A helical minibinder against a GntR family regulator

The starting design is a 67-residue minibinder with two helices that lie against a GntR family transcriptional regulator from Spirosomataceae.

Target sequence: MEFSDKQPIYLQIADYVCEQILQQAWPPGERIPSVRDLGSSLEVNPNTAMRAFDYLQQQGILYNKRGMGYYAADDAPDRVRAMRRARFLDVELPNVFRTMTLLGITIADLETRFNTFQLAAAS

Starting binder: PTPAEALAEFMVDFQEGFEAFGAAFVANRKRKGVSEEQIDAEAEARQKAHAYVKKQLWPLLDELKNQ

Computed backbone of the complex, before any changes:
Amino acid sequence: MEFSDKQPIYLQIADYVCEQILQQAWPPGERIPSVRDLGSSLEVNPNTAMRAFDYLQQQGILYNKRGMGYYAADDAPDRVRAMRRARFLDVELPNVFRTMTLLGITIADLETRFNTFQLAAAS
Amino acid sequence: PTPAEALAEFMVDFQEGFEAFGAAFVANRKRKGVSEEQIDAEAEARQKAHAYVKKQLWPLLDELKNQ
Repeated sequence: MEFSDKQPIYLQIADYVCEQILQQAWPPGERIPSVRDLGSSLEVNPNTAMRAFDYLQQQGILYNKRGMGYYAADDAPDRVRAMRRARFLDVELPNVFRTMTLLGITIADLETRFNTFQLAAAS
Repeated sequence: PTPAEALAEFMVDFQEGFEAFGAAFVANRKRKGVSEEQIDAEAEARQKAHAYVKKQLWPLLDELKNQ
């Protein structure tokens, strides 16, 4: 797995885990790979994978079933969608708005671009 | 290994040992006919203790990495 310098590695591993949950590779109620197994498959230190799991447990996305391993919560896909929506709306979008103000880009300009994007995605 | 590397390896071993102990403990309680509700309560208590210890170790690991 290739990592960016834009955020801590454990948060990038957390995003990977969330993606697997959304794609149903790790469905709710089934055990997900151990920290050592995930560390081996992603070629990262197991301690860093463990930090990602602890973070996702704090977010309610993962839980440790009777202390016997990590599992996706029953509502994990909904929690992942909510978390990504909040990050986009509350963190990423304000940065976009600041740039738009500096460059004189209007909401009308965005509407045109969005409509073009949706037409391309539908083809 | 550095002190940070040693602590990081210990933390992974601590997690794996906790999971193995939990599996053995639950199996034994089921064998003795303990209710699922009581087994859940026992597991919750163990998980709280384990989480408390980990909460103390993450800042220590970060501190050691900065030395």

Residues belong to the binder unless labelled as the target's. Helix 1 runs past target R36, N47, M50 and M68. Helix 2 meets the target loop carrying R66 and G67, then reaches target M50, R51 and D54. All structures and outcomes here are computed predictions, untested by experiment. Each mutant is compared with the parent sequence, meaning the best design so far.

We begin with D13W+E36R. D13 forms a salt bridge with target R36, and E36 with target R66. The model's verdict is impaired binding. The mutant cannot be placed reliably, so its contacts are unknown, but losing two acids and aiming arginine at arginine are plausible costs.

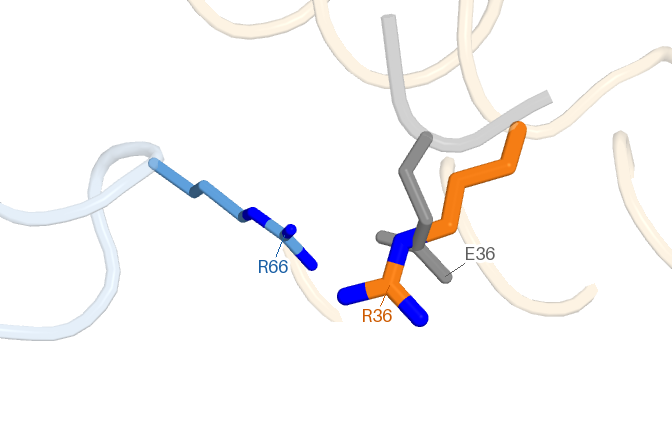
E36R beside target R66, with the old side chain gray, the new one orange and the target blue. Only one of the repeated predictions is pictured each time, with dashes for its possible hydrogen bonds; some don't hold up in repeat predictions, and the text doesn't count them.

In R46Y+Y52E, R46 hydrogen-bonds to the backbone of target R66, while Y52 has no lasting contact. Predicted binding is enhanced. Y46 keeps the bond and also lies against that arginine, Q47 trades target G67 for the backbone of target N64, and E52 stays clear. A neutral ring may suit an arginine neighbour better than another positive charge. This mutant becomes the parent sequence.

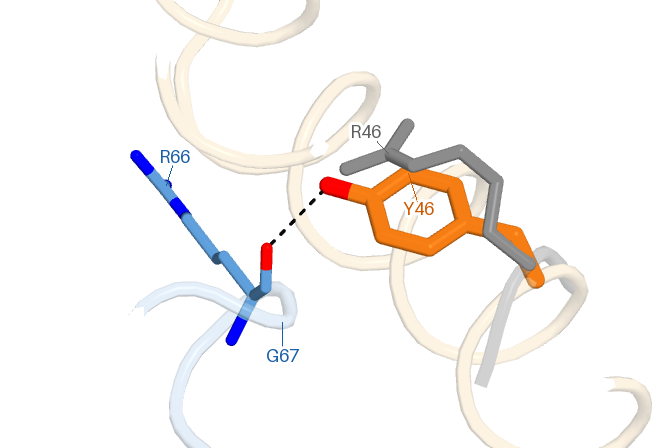
R46Y with target R66 and G67.

F18N+A43G alters residues resting on target G67 and R66, respectively. The pair lowers predicted binding. Both replacements only graze the target, and Y46 loses hold of target R66. Smaller side chains probably leave the loop less well supported, and glycine may loosen the helix.

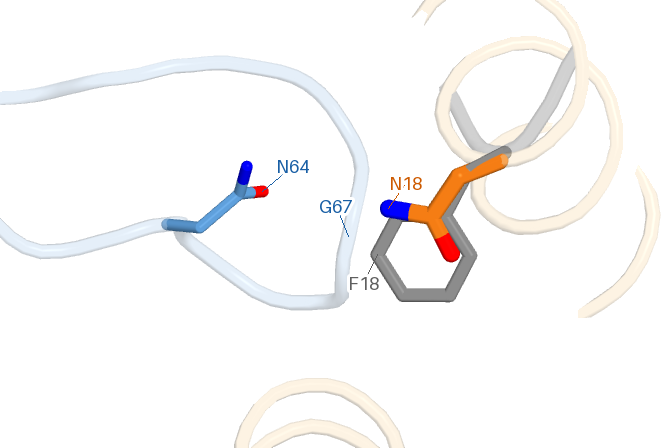
F18N with target N64 and G67.

D13E+E36Q revisits the acids paired with target R36 and R66; E36 also makes a backbone hydrogen bond there. The binder is now expected to bind less readily. Neither salt bridge survives, and I39 leaves target R66. Glutamine lacks the charge, and even the conservative E13 hardly meets its partner.

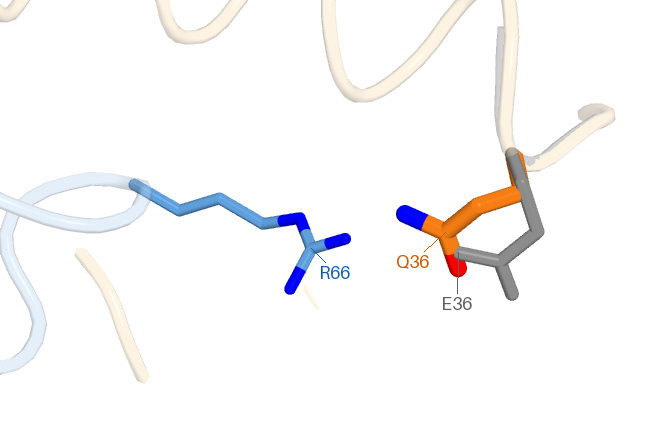
E36Q with target R66.

A8S+E36K changes an alanine touching target N47 and the glutamate holding target R66. The prediction is impaired binding. S8 keeps its contact, but K36 brings positive charge near the arginine, making repulsion a likely contributor.

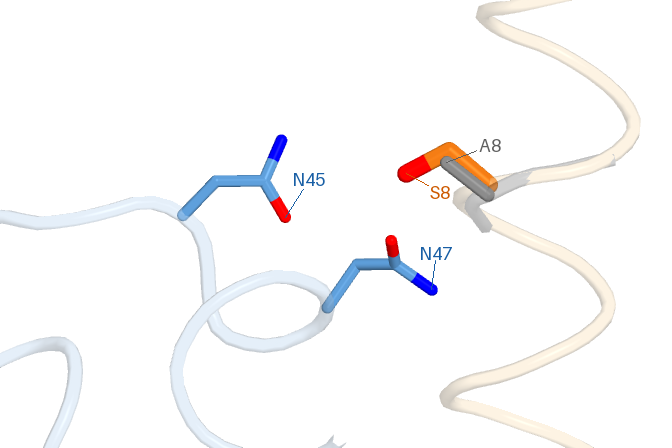
A8S with target N45 and N47.

Consider A8N+Q15F, where A8 touches target N47 and Q15 lies against target M50 and Y70. Modelled binding is greatly diminished. N8 hydrogen-bonds to target N45 and N47, but F15 retains only target M50, which M11 loses. The new bonds evidently fail to compensate, perhaps for disturbed packing around the methionine.

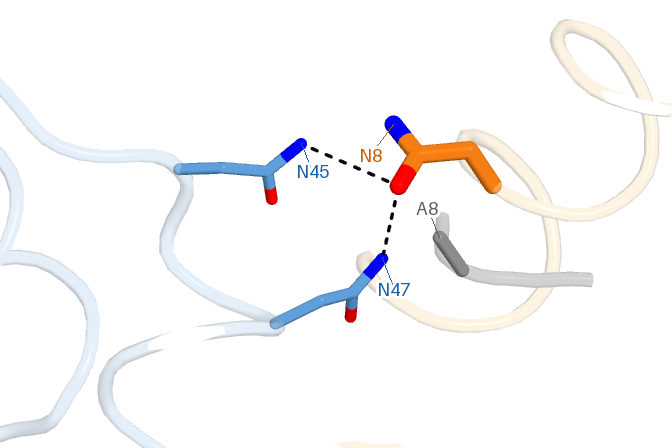
A8N with target N45 and N47.

In D40E+L61E, D40 is salt-bridged to target R66 and L61 skims target N47. The mutations lower predicted binding. E40 keeps the bridge and E61 hydrogen-bonds to target N47, yet E36 loses its backbone bond and V26 leaves target M68. The longer acid may shift the loop, though L61E could equally be responsible.

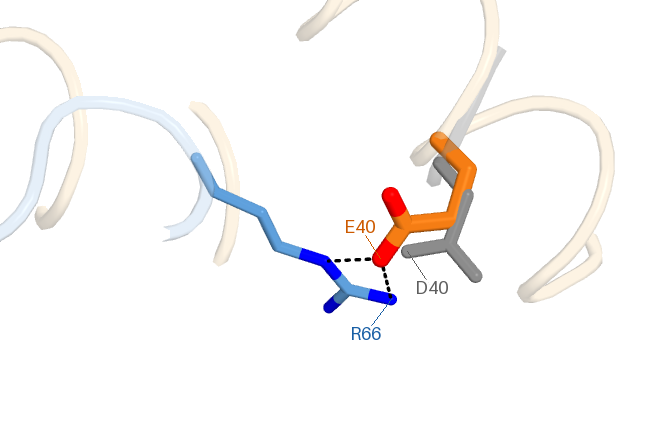
D40E with target R66.

E16Q+D40V replaces acids paired with target R36 and R66, respectively. The binder is predicted to bind far less readily. Q16 still hydrogen-bonds to its arginine, whereas V40 scarcely reaches target R66, and both I39's contact and E36's backbone bond go. This wider loss suggests that D40 helps hold the arginine in place.

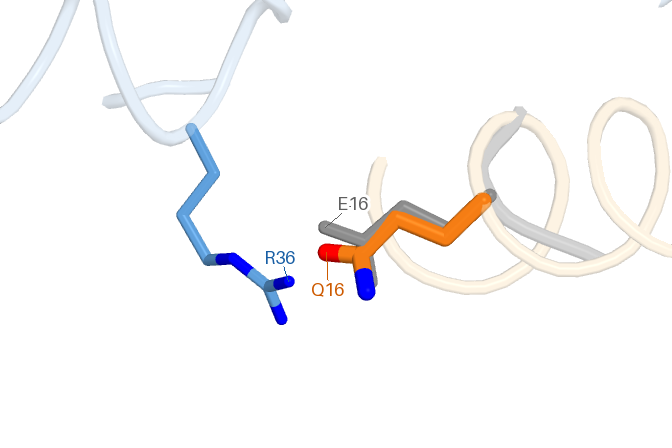
E16Q with target R36.

Next is A43L+K54Y. A43 sits against target R66; K54 contacts target M50, forms a salt bridge with target D54 and hydrogen-bonds to target Y70. The model returns severely impaired binding. Y54 keeps only the methionine contact. L43 still touches target R66, but Y46 no longer does, suggesting crowding.

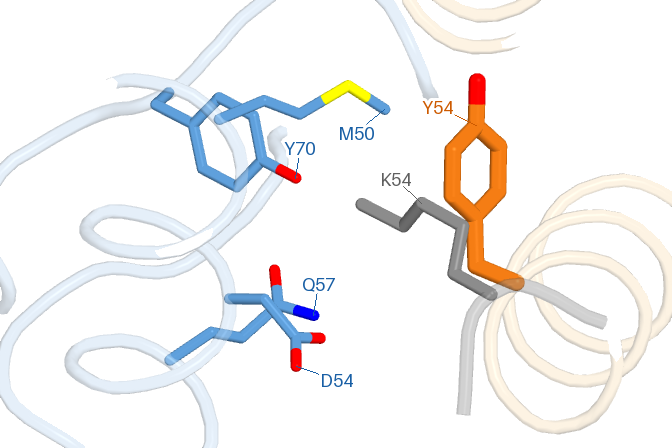
K54Y with target M50, D54, Q57 and Y70.

E16Q+K54F again changes the partners of target R36 and D54. Predicted binding is essentially unaffected, and the parent stays. Q16 hydrogen-bonds to target R36, F54 touches only target M50, and W58 loses its bond to target D54. Both salt bridges seem dispensable, which points toward D40V and A43L as the costlier mutations in the preceding two mutants.

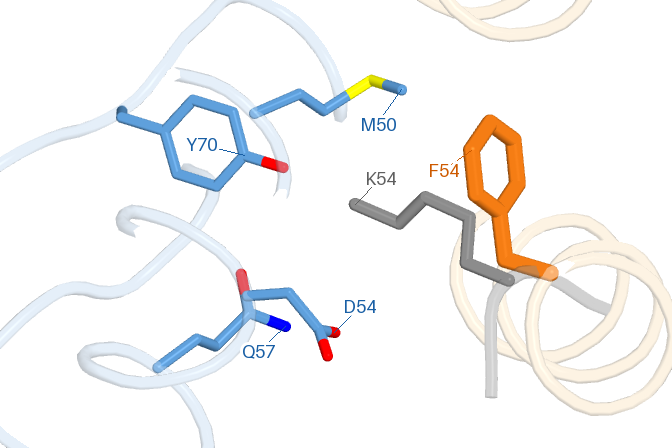
K54F with target M50, D54, Q57 and Y70.

In Q47T+A51L, Q47 touches target R66 and bonds to the backbone of target N64 and R66, while A51 makes no consistent contact. The pair raises predicted binding. T47 nestles against both residues, L51 reaches target D54, Q57 and Q58, and K55 joins it at target Q58. The added packing probably outweighs the lost polar contacts, including salt bridges from D13 and E19. Both mutations enter the parent sequence.

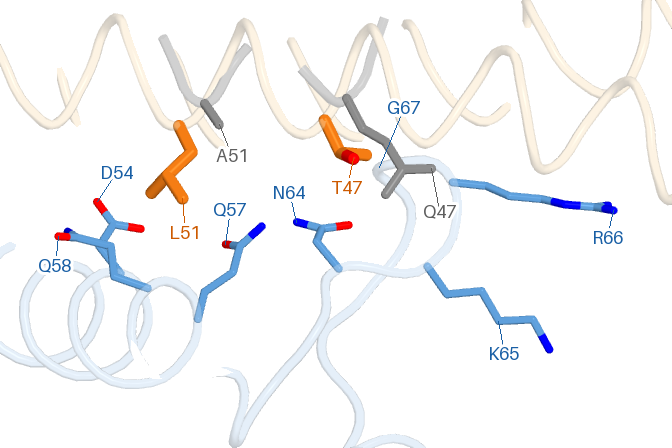
Q47T+A51L with target D54, Q57, Q58 and the stretch from N64 to G67.

D13Q+A43L changes an aspartate now only brushing target R36 and the alanine against target R66. The binder is expected to bind much less readily. Q13 makes no lasting contact. L43 touches the arginine, but Y46 and T47 both lose it. Y46 has now been displaced in both leucine mutants, so the space probably suits something smaller.

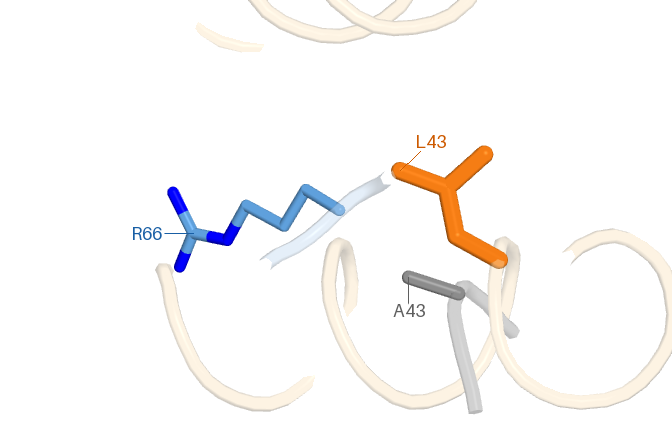
A43L with target R66.

In V12A+K30H, V12 rests on target P46 and N47, and K30 sits near the like charge of target R66. The model reports improved binding. Both new residues touch only lightly. A8 gains a backbone hydrogen bond to target N47 and Q15 bonds to target Y70, while K54 loses that tyrosine and E16 its salt bridge. Reduced repulsion or a resettled helix 1 could explain the gain. This is the new parent sequence.

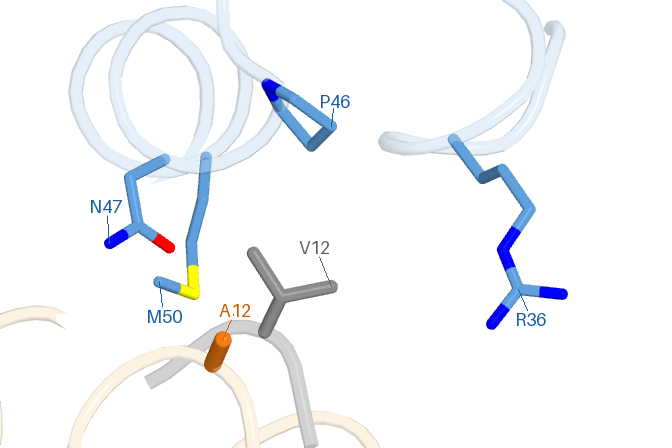
V12A with target R36, P46, N47 and M50.

Take A12E+L51W, with A12 grazing target N47 and M50, and L51 covering target D54, Q57 and Q58. Predicted binding is diminished. E12 hydrogen-bonds to target N47 and W51 keeps all three partners, but K55 loses target Q58 and Q15 its bond to target Y70. Either larger residue may unsettle its neighbours.

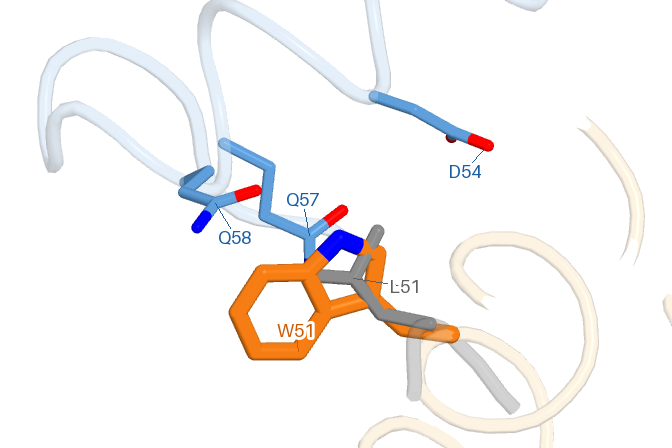
L51W with target D54, Q57 and Q58.

L51A+K55A shortens the leucine on that same patch and the lysine against target Q58. This sharply lowers predicted binding. Neither alanine maintains contact, and the hydrogen bonds from A8 and Q15 disappear. Covering this part of the target helix appears to matter.

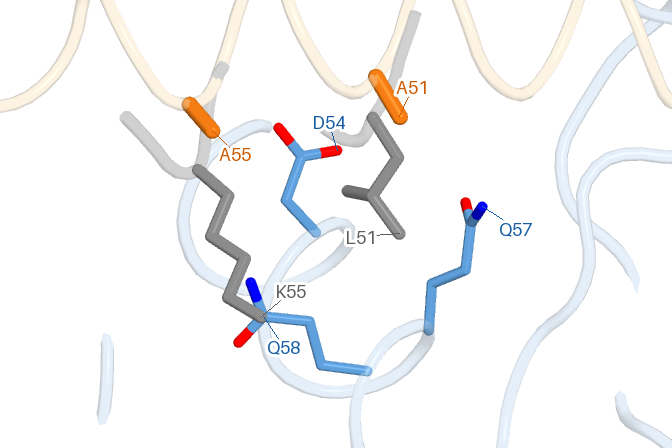
L51A+K55A with target D54, Q57 and Q58.

In M11S+F18Q, M11 lightly touches target N47 and M50, and F18 rests on target G67. The binder is predicted to bind far less readily. S11 hydrogen-bonds to target N47 and Q18 to target N64, but A8 and Q15 lose their bonds and T47 leaves target R66. Polar replacements for these hydrophobic residues may shift how the binder sits.

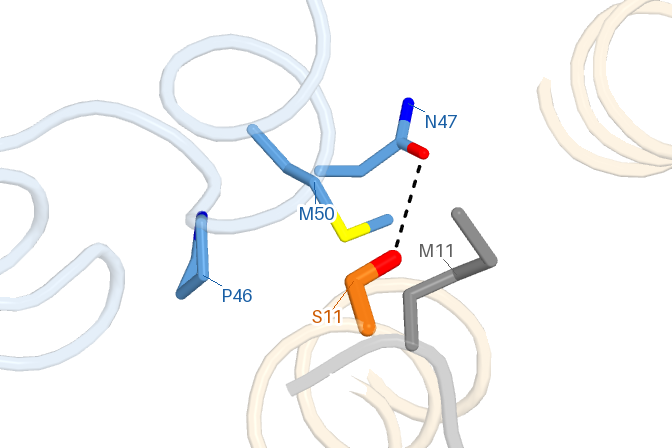
M11S with target P46, N47 and M50, the old binder superimposed on the new pose.

E36M+L51V changes the acid holding target R66 and the leucine spanning target D54, Q57 and Q58. The computed result is impaired binding. M36 touches the arginine without a salt bridge, I39 loses it, and V51 reaches only target Q57. Lost charge and shorter reach probably both contribute.

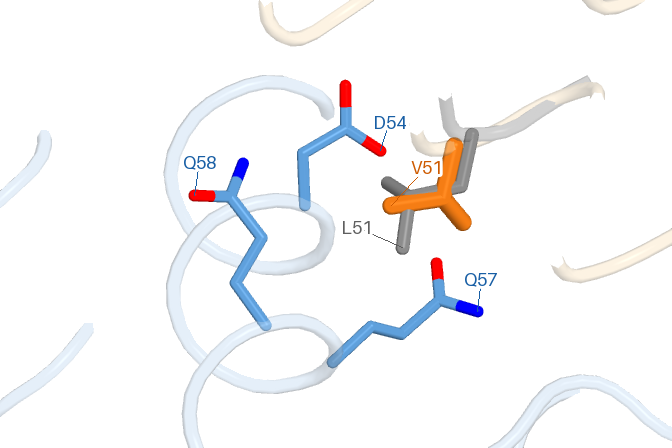
L51V with target D54, Q57 and Q58.

In E19H+I39F, E19 just brushes target G67 and I39 lies against target R66. Modelled binding is greatly diminished. No dependable pose emerges, so contacts cannot explain the result.

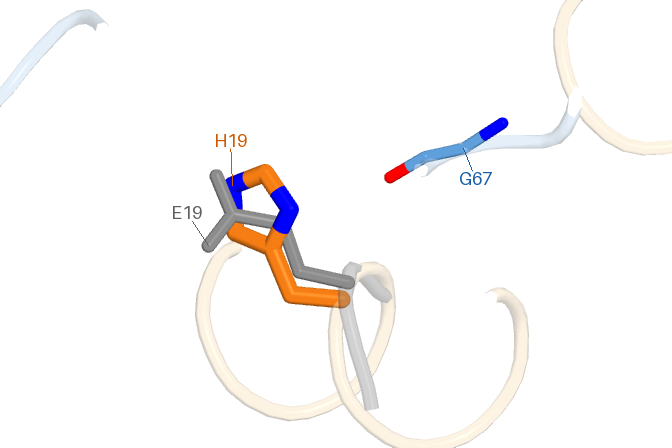
E19H with target G67, the mutant superimposed on the earlier design's pose.

A12I+K55Q changes the alanine near target N47 and M50 and the lysine on target Q58. It keeps predicted binding about steady, and the parent stays. I12 contacts target P46 and N47, Q55 hydrogen-bonds to target Q58, and E16 regains its salt bridge. Position 12 apparently need not be small, nor position 55 charged.

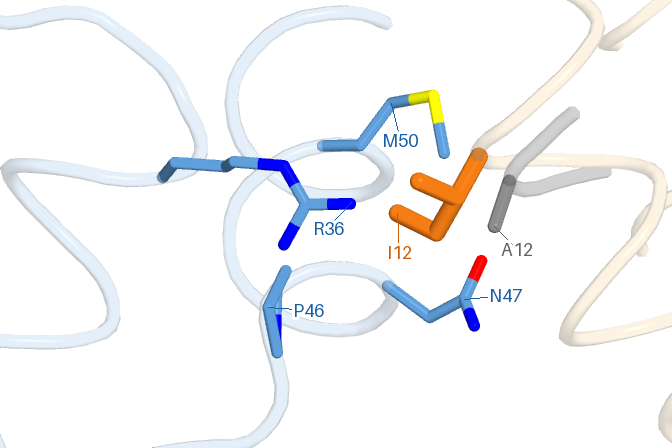
A12I with target R36, P46, N47 and M50.

The best design carries V12A+K30H+R46Y+Q47T+A51L+Y52E. It has a confidently modelled interface and is predicted to bind far better than the start.

Final binder: PTPAEALAEFMADFQEGFEAFGAAFVANRHRKGVSEEQIDAEAEAYTKAHLEVKKQLWPLLDELKNQ

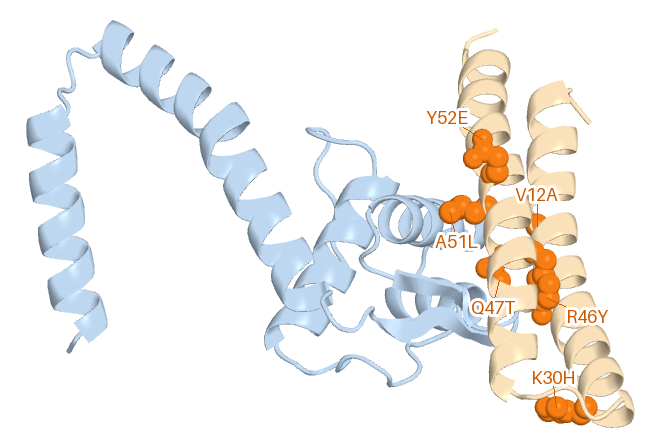
The final complex, with the target pale blue, the binder pale orange and the mutated side chains as orange spheres.

What does this target want? Because mutations came in pairs, single-position preferences are inferences. The predictions chiefly favor a close fit around target R66: glutamate at 36, aspartate at 40, alanine at 43 and tyrosine at 46, supported by V26, I39 and T47, with F18 on neighbouring target G67. They disfavor positive charge near that arginine, removal of either acid, and leucine at 43.

On the target helix, the predictions favor leucine at 51, ahead of alanine, valine or tryptophan, and a residue at 55 long enough to reach target Q58. W58 against target N47, M50 and R51, and D62 paired with target R51, persist but were never varied. On helix 1, the favored design keeps A8, M11 and Q15 near target N47, M50 and Y70. Salt bridges to target R36 and D54 look optional, and every mutant that adds a side-chain hydrogen bond to target N47 is predicted to bind less well, so polar contacts are not worth gaining at the expense of fit.